Designing a minibinder against a putative dehydratase

How can a small helical protein cover a surface where greasy side chains lie among acidic and basic ones? Burying the first kind is favorable, but buried charges need partners. This site belongs to a putative beta-hydroxyacyl-[acyl-carrier-protein] dehydratase from Planctomycetota. All structures and binding effects here are computed, and none has been tested experimentally.

Target sequence: MRWIWLDRILELEPRRRCVAVRAVTLGEDVMHDHFPASPPDARGVARPRPPLRRPLPCMPRTLIIEGMAQTAGILVGHADDFQQKVILAKIGRASFTDALAVPGTTLRHTATIDRLDDGGASTAGTVELLHPDGRGPEPLAEVELMFSHVDRNRQGLSFPEGNFVFTGQLYDLLVRSGVSVPPEQP

Starting binder sequence: SSNYEYRQRFFFQFIILRVLINQAIEEGDKEEARYLLSEMKRFVKASGMEDYPEVKKVIEEFEKILR

Predicted starting complex, target first:
């Protein structure tokens, strides 16, 4: 499975702002069970679900934040032409409205840079629901993120096990969105 | 490799869950925190990461706080 939680970049203003979208679909298992207790194929038995605080199907809040992290990470990585690896250093605050990202809606992520320097960046993120029935965008989440840079060409540096926000798996997203990218390195 | 990507995917989601649980605790919403902790345990089990020391430590800390 590709680890891509965005369908398309709609807007990228260098060093300032990135807007991306992600459709919420009925056919994805994660919409129906956010954190399954066991694999479906282990015994051929229907898995019990814990009592829910919010109705299903919907996009998990963790994957909404993941989509914002990918949106903001692309913005930060683009700032230096993807020459350095971008690591999510911290999630500052992630707040949600009562809205649910149900199948048939589309998430719209907007990331803006608050601070950008040689050591990293901070971004403000907003997530909105786009409805198929023509009503206006509905607020869903606000996400504050902080990123660090790691020089991937640095000799002897042991990369920590951790979260690289921008990976080669996002290459197809960038190309399909018309974003200029460096060639993949061998 | 694919192994590196699998571990990156797991730890990314695990870290996000940890942040959301901490926020719920900080806000005094213990019901949300307990709900998210039960979901974290399911995710860890489904991912085969139950015995990973850092993961066990985080879950044990939350269990202590949220008894």
């Amino acid at each position: 499975m590709r680890w891509i939680w965005l369908d398309r970049i709609l807007e990228l203003e260098p060093r300032r702002r990135c807007v991306a979208v992600r459709a919420v679909t009925l056919g994805e298992d994660v919409m129906h069970d956010h954190f399954p207790a066991s694999p479906p194929d282990a015994r051929g038995v229907a898995r019990p679900r814990p009592p829910l605080r919010r109705p299903l199907p919907c996009m998990p809040r963790t994957l909404i934040i993941e989509g914002m992290a990918q949106t903001a990470g692309i913005l930060v990585g683009h700032a230096d032409d993807f020459q350095q690896k971008v690591i999510l250093a911290k999630i500052g605050r992630a707040s949600f409205t009562d809205a649910l990202a149900v199948p048939g809606t589309t998430l719209r992520h907007t990331a803006t840079i608050d601070r950008l320097d040689d050591g990293g960046a901070s971004t403000a993120g907003t997530v909105e629901l786009l409805h198929p029935d023509g009503r206006g965008p509905e607020p869903l989440a606000e996400v504050e993120l902080m990123f660090s840079h790691v020089d991937r060409n640095r000799q002897g540096l042991s990369f920590p096990e951790g979260n690289f926000v921008f990976t080669g798996q996002l290459y197809d997203l960038l190309v399909r969105s018309g974003v200029s990218v460096p060639p993949e390195q061998p | 490799s694919s192994n590196y990507e699998y571990r990156q995917r797991f730890f990314f989601q695990f870290i996000i869950l940890r942040v959301l649980i901490n926020q719920a605790i900080e806000e005094g919403d213990k019901e949300e925190a307990r709900y998210l902790l039960s979901e974290m345990k399911r995710f860890v089990k489904a991912s085969g990461m139950e015995d990973y020391p850092e993961v066990k430590k985080v879950i044990e800390e939350f269990e202590k706080i949220l008894r």

The 67-residue binder meets the target with two helices. Every mutation is in the binder, and each mutant is made from the running best, initially the starting design.

Q: Would the Arg9Val + Arg42Tyr mutant be preferred over the running best for engaging the target?

A: No, the running best is predicted to bind better. Val9 keeps the contact with target Trp3. On the second helix, Tyr42 rests against target Arg49 and Pro50, giving up arginine's salt bridge to target Asp33 and hydrogen bond to the target Phe35 backbone. Those polar losses may explain the decline.

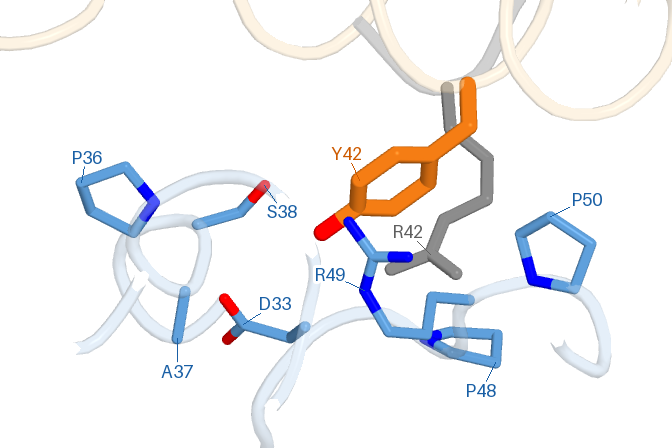
Arg42Tyr near target Asp33, Arg49 and Pro50, with the old side chain gray, the new one orange and target residues blue. Here and below, any dashes link polar atoms that lie close in one sampled model; only those that persist from model to model count as bonds in the text.

Q: Is binding gained or reduced with Gln13Trp + Lys45Arg?

A: Greatly reduced, the prediction says. Gln13, midway along the first helix, hydrogen-bonds to target Thr62. Tryptophan loses that bond, though it reaches target Phe35. Arg45 brings positive charge near target Arg47, where lysine had no lasting contact. Either change could be costly.

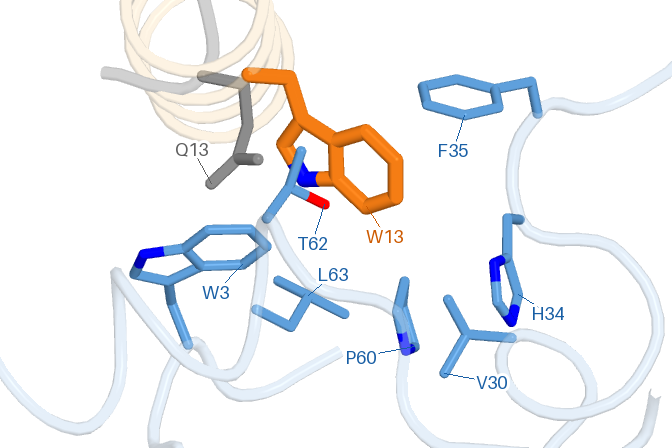
Gln13Trp among target Trp3, Phe35, Thr62 and Leu63.

Q: What verdict describes the binding consequence of Tyr4Phe + Glu32Pro?

A: Decline, and the predicted drop is large. The mutant cannot be placed reliably on the target. Tyr4 only grazed target Gly162 and Phe164, but Glu32 formed salt bridges with target Arg53, Arg54 and Arg61. Proline removes that charge and may distort the second helix.

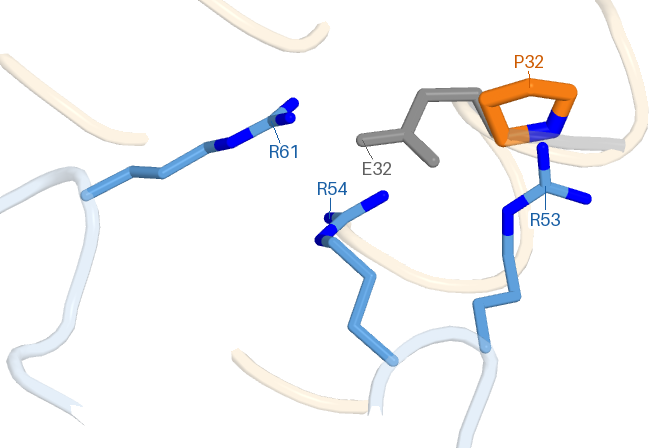
Glu32Pro laid onto the earlier design's pose, beside target Arg53, Arg54 and Arg61.

Q: Does Glu26Pro + Tyr35Lys compromise recognition of the target?

A: Yes, predicted recognition suffers badly, and again the binding position is uncertain. Glu26 hardly reached target Arg93, but proline may disrupt the first helix. Lysine replaces a ring lying against target Leu52 and Arg53, and its charge probably suits this arginine-rich patch poorly.

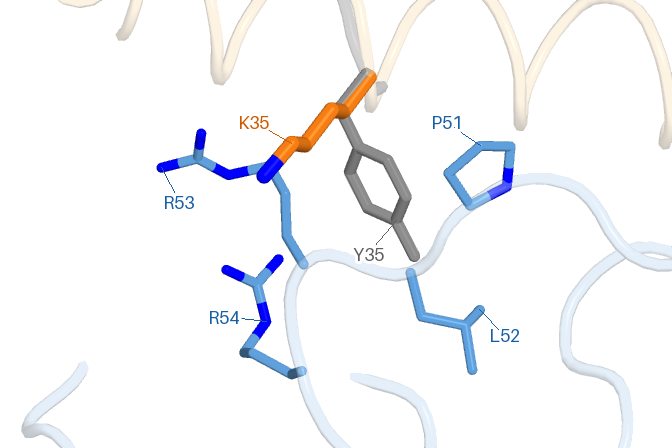
Tyr35Lys laid onto the earlier design's pose, near target Leu52 and Arg53.

Q: Hypothetically, would Arg9Glu + Gln13Glu make this binder worse or better at binding?

A: Much worse, as modeled. Glu9 still touches target Trp3. Glu13 keeps a hydrogen bond to target Thr62 but leaves target Trp3 and Leu63, and its charge sits near target Glu66. Binder Arg42 also loses its salt bridge. Adding both acids near an acidic target residue may be the problem.

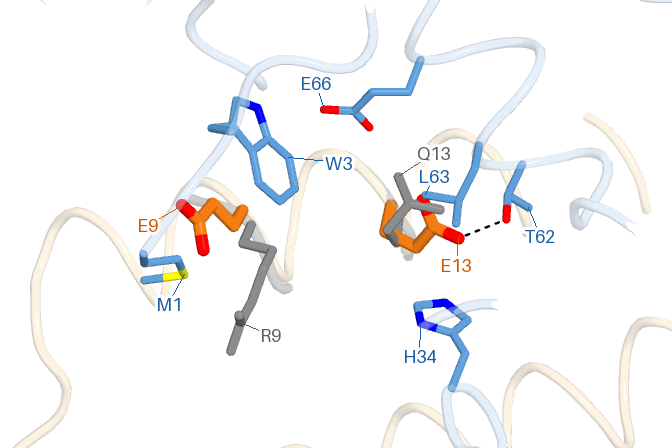
Arg9Glu + Gln13Glu near target Trp3, Thr62 and Glu66.

Q: How would the affinity of an Arg9His + Tyr35Phe mutant compare with the running best?

A: Predicted affinity is higher, so both mutations are carried forward. His9 still meets target Trp3, and Phe35 still meets target Leu52 and Arg53. Elsewhere, binder Gln13 adds a hydrogen bond to the target Thr62 backbone, and binder Val55 reaches target Phe159. Subtly better seating may be responsible.

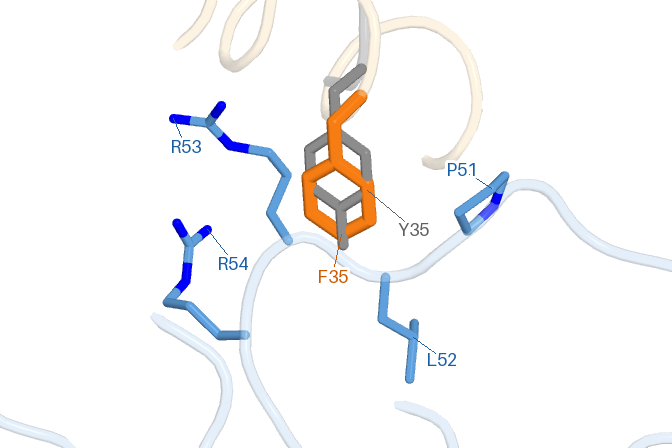
Tyr35Phe beside target Leu52 and Arg53.

Q: Would Phe10Met + Gln13Asp be preferred over the running best?

A: No, the running best is expected to bind better. Met10 gains a contact with target Trp3, but Asp13 loses glutamine's hydrogen bonds to target Thr62 and Glu66. Aspartate is shorter and normally cannot donate hydrogen bonds, so it plausibly leaves an uncompensated charge beside target Glu66.

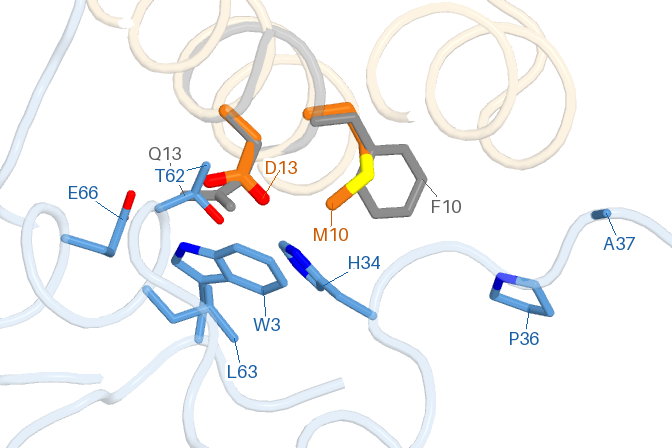
Phe10Met + Gln13Asp near target Trp3, Thr62 and Glu66.

Q: Is binding gained or reduced with Ile16Ala + Glu32Asp?

A: Gained, according to the prediction, and this becomes the running best. Ala16 keeps target Thr62 but releases target Ile65 and Ile91, while Asp32 retains only the salt bridge to target Arg61. The binder shifts: its His9 now touches target Trp5 and hydrogen-bonds to target Glu66, and its Phe12 reaches target Ile65. Smaller side chains may let the first helix settle more favorably.

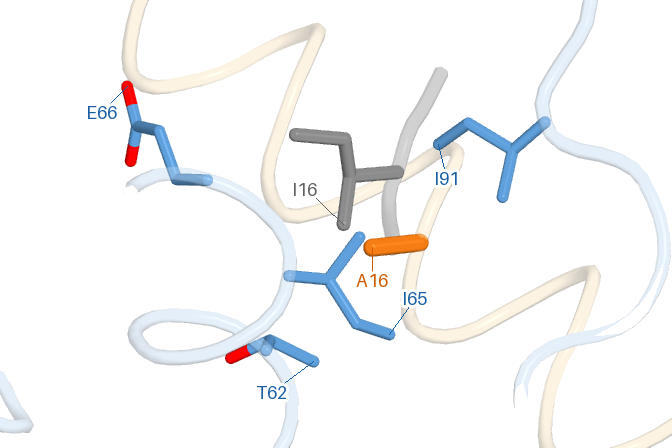
Ile16Ala among target Thr62, Ile65 and Ile91.

Q: What is the binding consequence of Glu5Leu + Leu36Ala?

A: Decline, predicted to be steep. Near the binder's N-terminus, Leu5 trades a hydrogen bond to target Gln169 for contact with target Met1 and Arg2. Ala36 loses leucine's contact with target Arg61, as do binder Leu20 and Asp32. Leu36 may help hold that arginine in place.

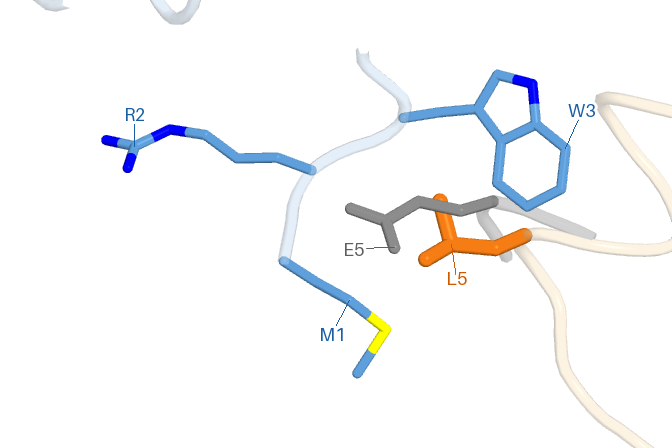
Glu5Leu near target Met1, Arg2 and Trp3, with the old binder laid onto the new pose.

Q: Does Tyr6Glu + Leu17Phe compromise recognition of the target?

A: No, predicted recognition improves, and both mutations are kept. Position 6 still touches target Trp3, and position 17 target Thr62. The binder shifts again, bringing its Ile15 against target Ile91 while shedding contacts with target Phe159. These changes do not clearly explain the gain.

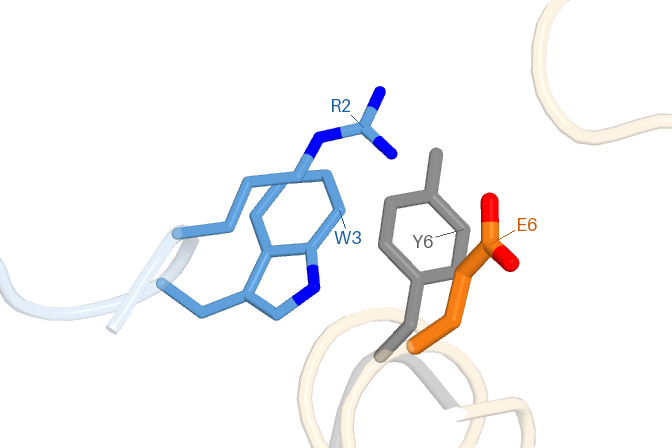
Tyr6Glu beside target Arg2 and Trp3, with the old binder laid onto the new pose.

Q: Would Gln13Glu + Phe35Tyr make binding worse or better?

A: Neither, in the prediction, so the running best stands. Glu13 loses the hydrogen bonds to target Glu66 and the target Thr62 backbone, but keeps one to that threonine's side chain and stays against target Leu63. Tyr35 moves from target Arg54 to Pro36. A negative charge near target Glu66 thus seems tolerable in this setting.

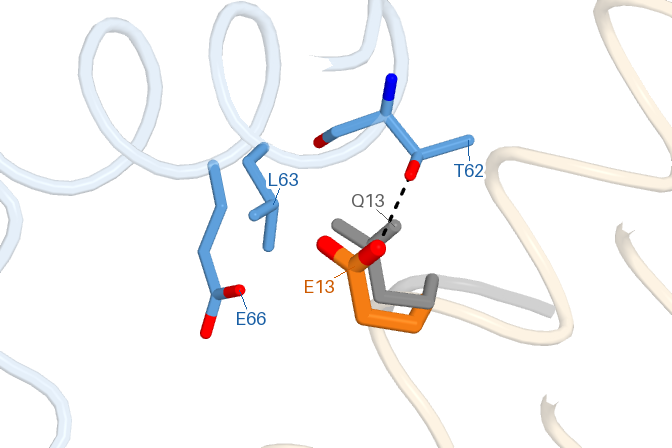
Gln13Glu beside target Thr62, Leu63 and Glu66.

Q: Imagine a binder differing from the running best only by Phe12Met + Tyr52Phe. How would its affinity compare?

A: Predicted affinity is comparable, and the mutant is not kept. Phe12 occupies a largely hydrophobic patch of target Ile65, Glu66, Ala69, Leu88, Ile91 and Phe164. Flexible, nonpolar methionine reaches all but target Ile91. Position 52, in a binder loop, has no persistent target contact either way.

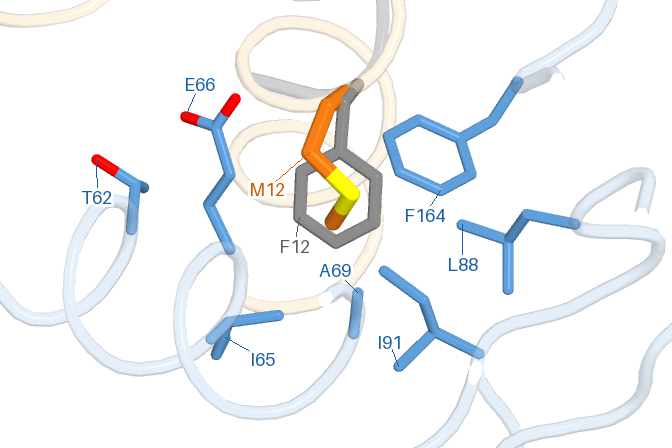
Phe12Met among target Ile65, Ala69, Leu88, Ile91 and Phe164.

Q: Would Glu6Asp + Phe12Met be preferred over the running best?

A: No; neither is predicted to bind better, so nothing changes. Asp6 hydrogen-bonds to target Trp3, which glutamate lay against. Met12 misses target Ile91 and Phe164, but binder Ala16 now reaches target Ile65, perhaps compensating.

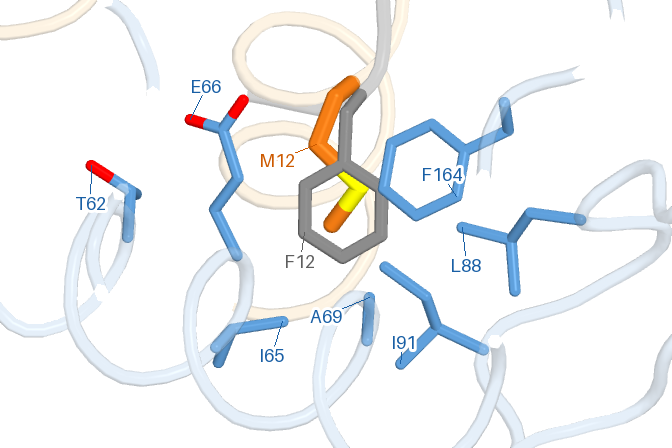
Phe12Met near target Ile65, Glu66, Ala69 and Leu88.

Q: Is binding gained or reduced with Phe11Tyr + Phe12Val?

A: Neither; modeled binding is about unchanged and the running best stays. Small Val12 keeps only target Glu66 and Leu88. Position 11, previously without a stable contact, now hydrogen-bonds to the target Leu88 backbone and lies against target Arg154 and Leu157. The gain may offset the loss.

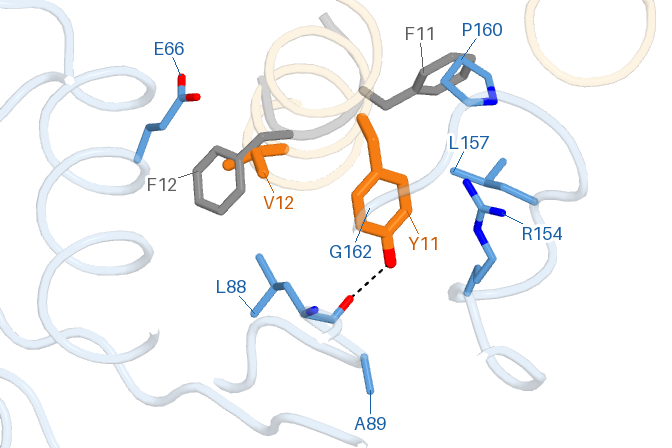
Phe11Tyr + Phe12Val near target Glu66, Leu88, Arg154 and Leu157.

Q: What verdict describes the binding consequence of Phe11Met + Glu39Asn?

A: None, as predicted affinity is about the same, and neither mutation is retained. Met11 reaches target Pro160, Asn39 shifts from target His34 to Phe35, and binder Gln8 leaves target Phe164. These look like minor exchanges.

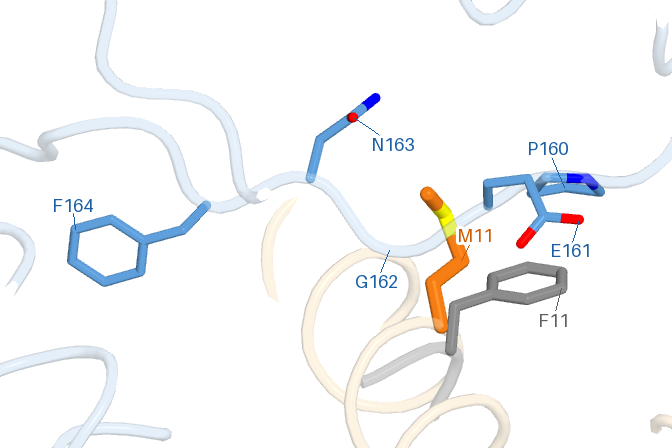
Phe11Met near target Pro160, Glu161 and Phe164.

The best design overall carries Tyr6Glu + Arg9His + Ile16Ala + Leu17Phe + Glu32Asp + Tyr35Phe. It is predicted to bind far better than the start, with a confidently modeled interface.

Final binder sequence: SSNYEERQHFFFQFIAFRVLINQAIEEGDKEDARFLLSEMKRFVKASGMEDYPEVKKVIEEFEKILR

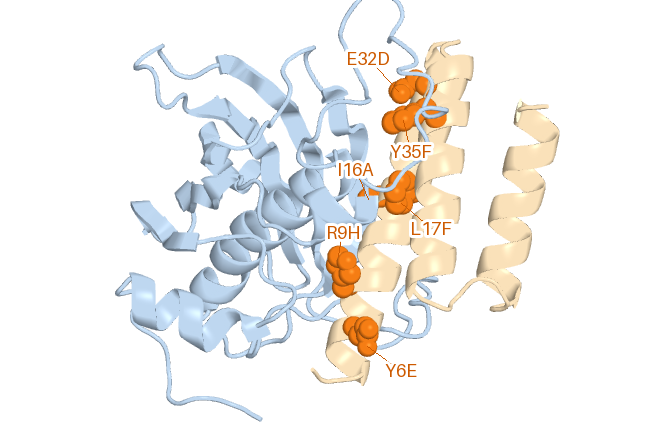
The final complex, with the target pale blue, the binder pale orange and side chains that differ from the start as orange spheres.

What does this target want from a binder? Mutations came in pairs, so individual preferences are inferences. The predictions favor a first helix with a nonpolar face: Phe12, Ile15, Val19 and Leu20 together cover target Ile65, Leu88, Ile91 and Phe96. Position 12 accepts methionine, or valine alongside Tyr11. Small Ala16 and aromatic Phe17 sit against target Thr62. Near target Glu66, the favored residues are hydrogen-bond donors, His9 and Gln13, although Glu13 can be tolerated.

Around this core, the favored design pairs opposite charges: binder Arg7 with target Glu161, binder Glu26 and Glu27 with target Arg93, and binder Asp32 with target Arg61. On the second helix, the predictions also favor an aromatic ring at 35 and leucine at 36. They argue against helical prolines, tryptophan or aspartate at 13, acids at both 9 and 13, added positive charge near the target's arginines, and removing the polar contacts of binder Glu5 or Arg42.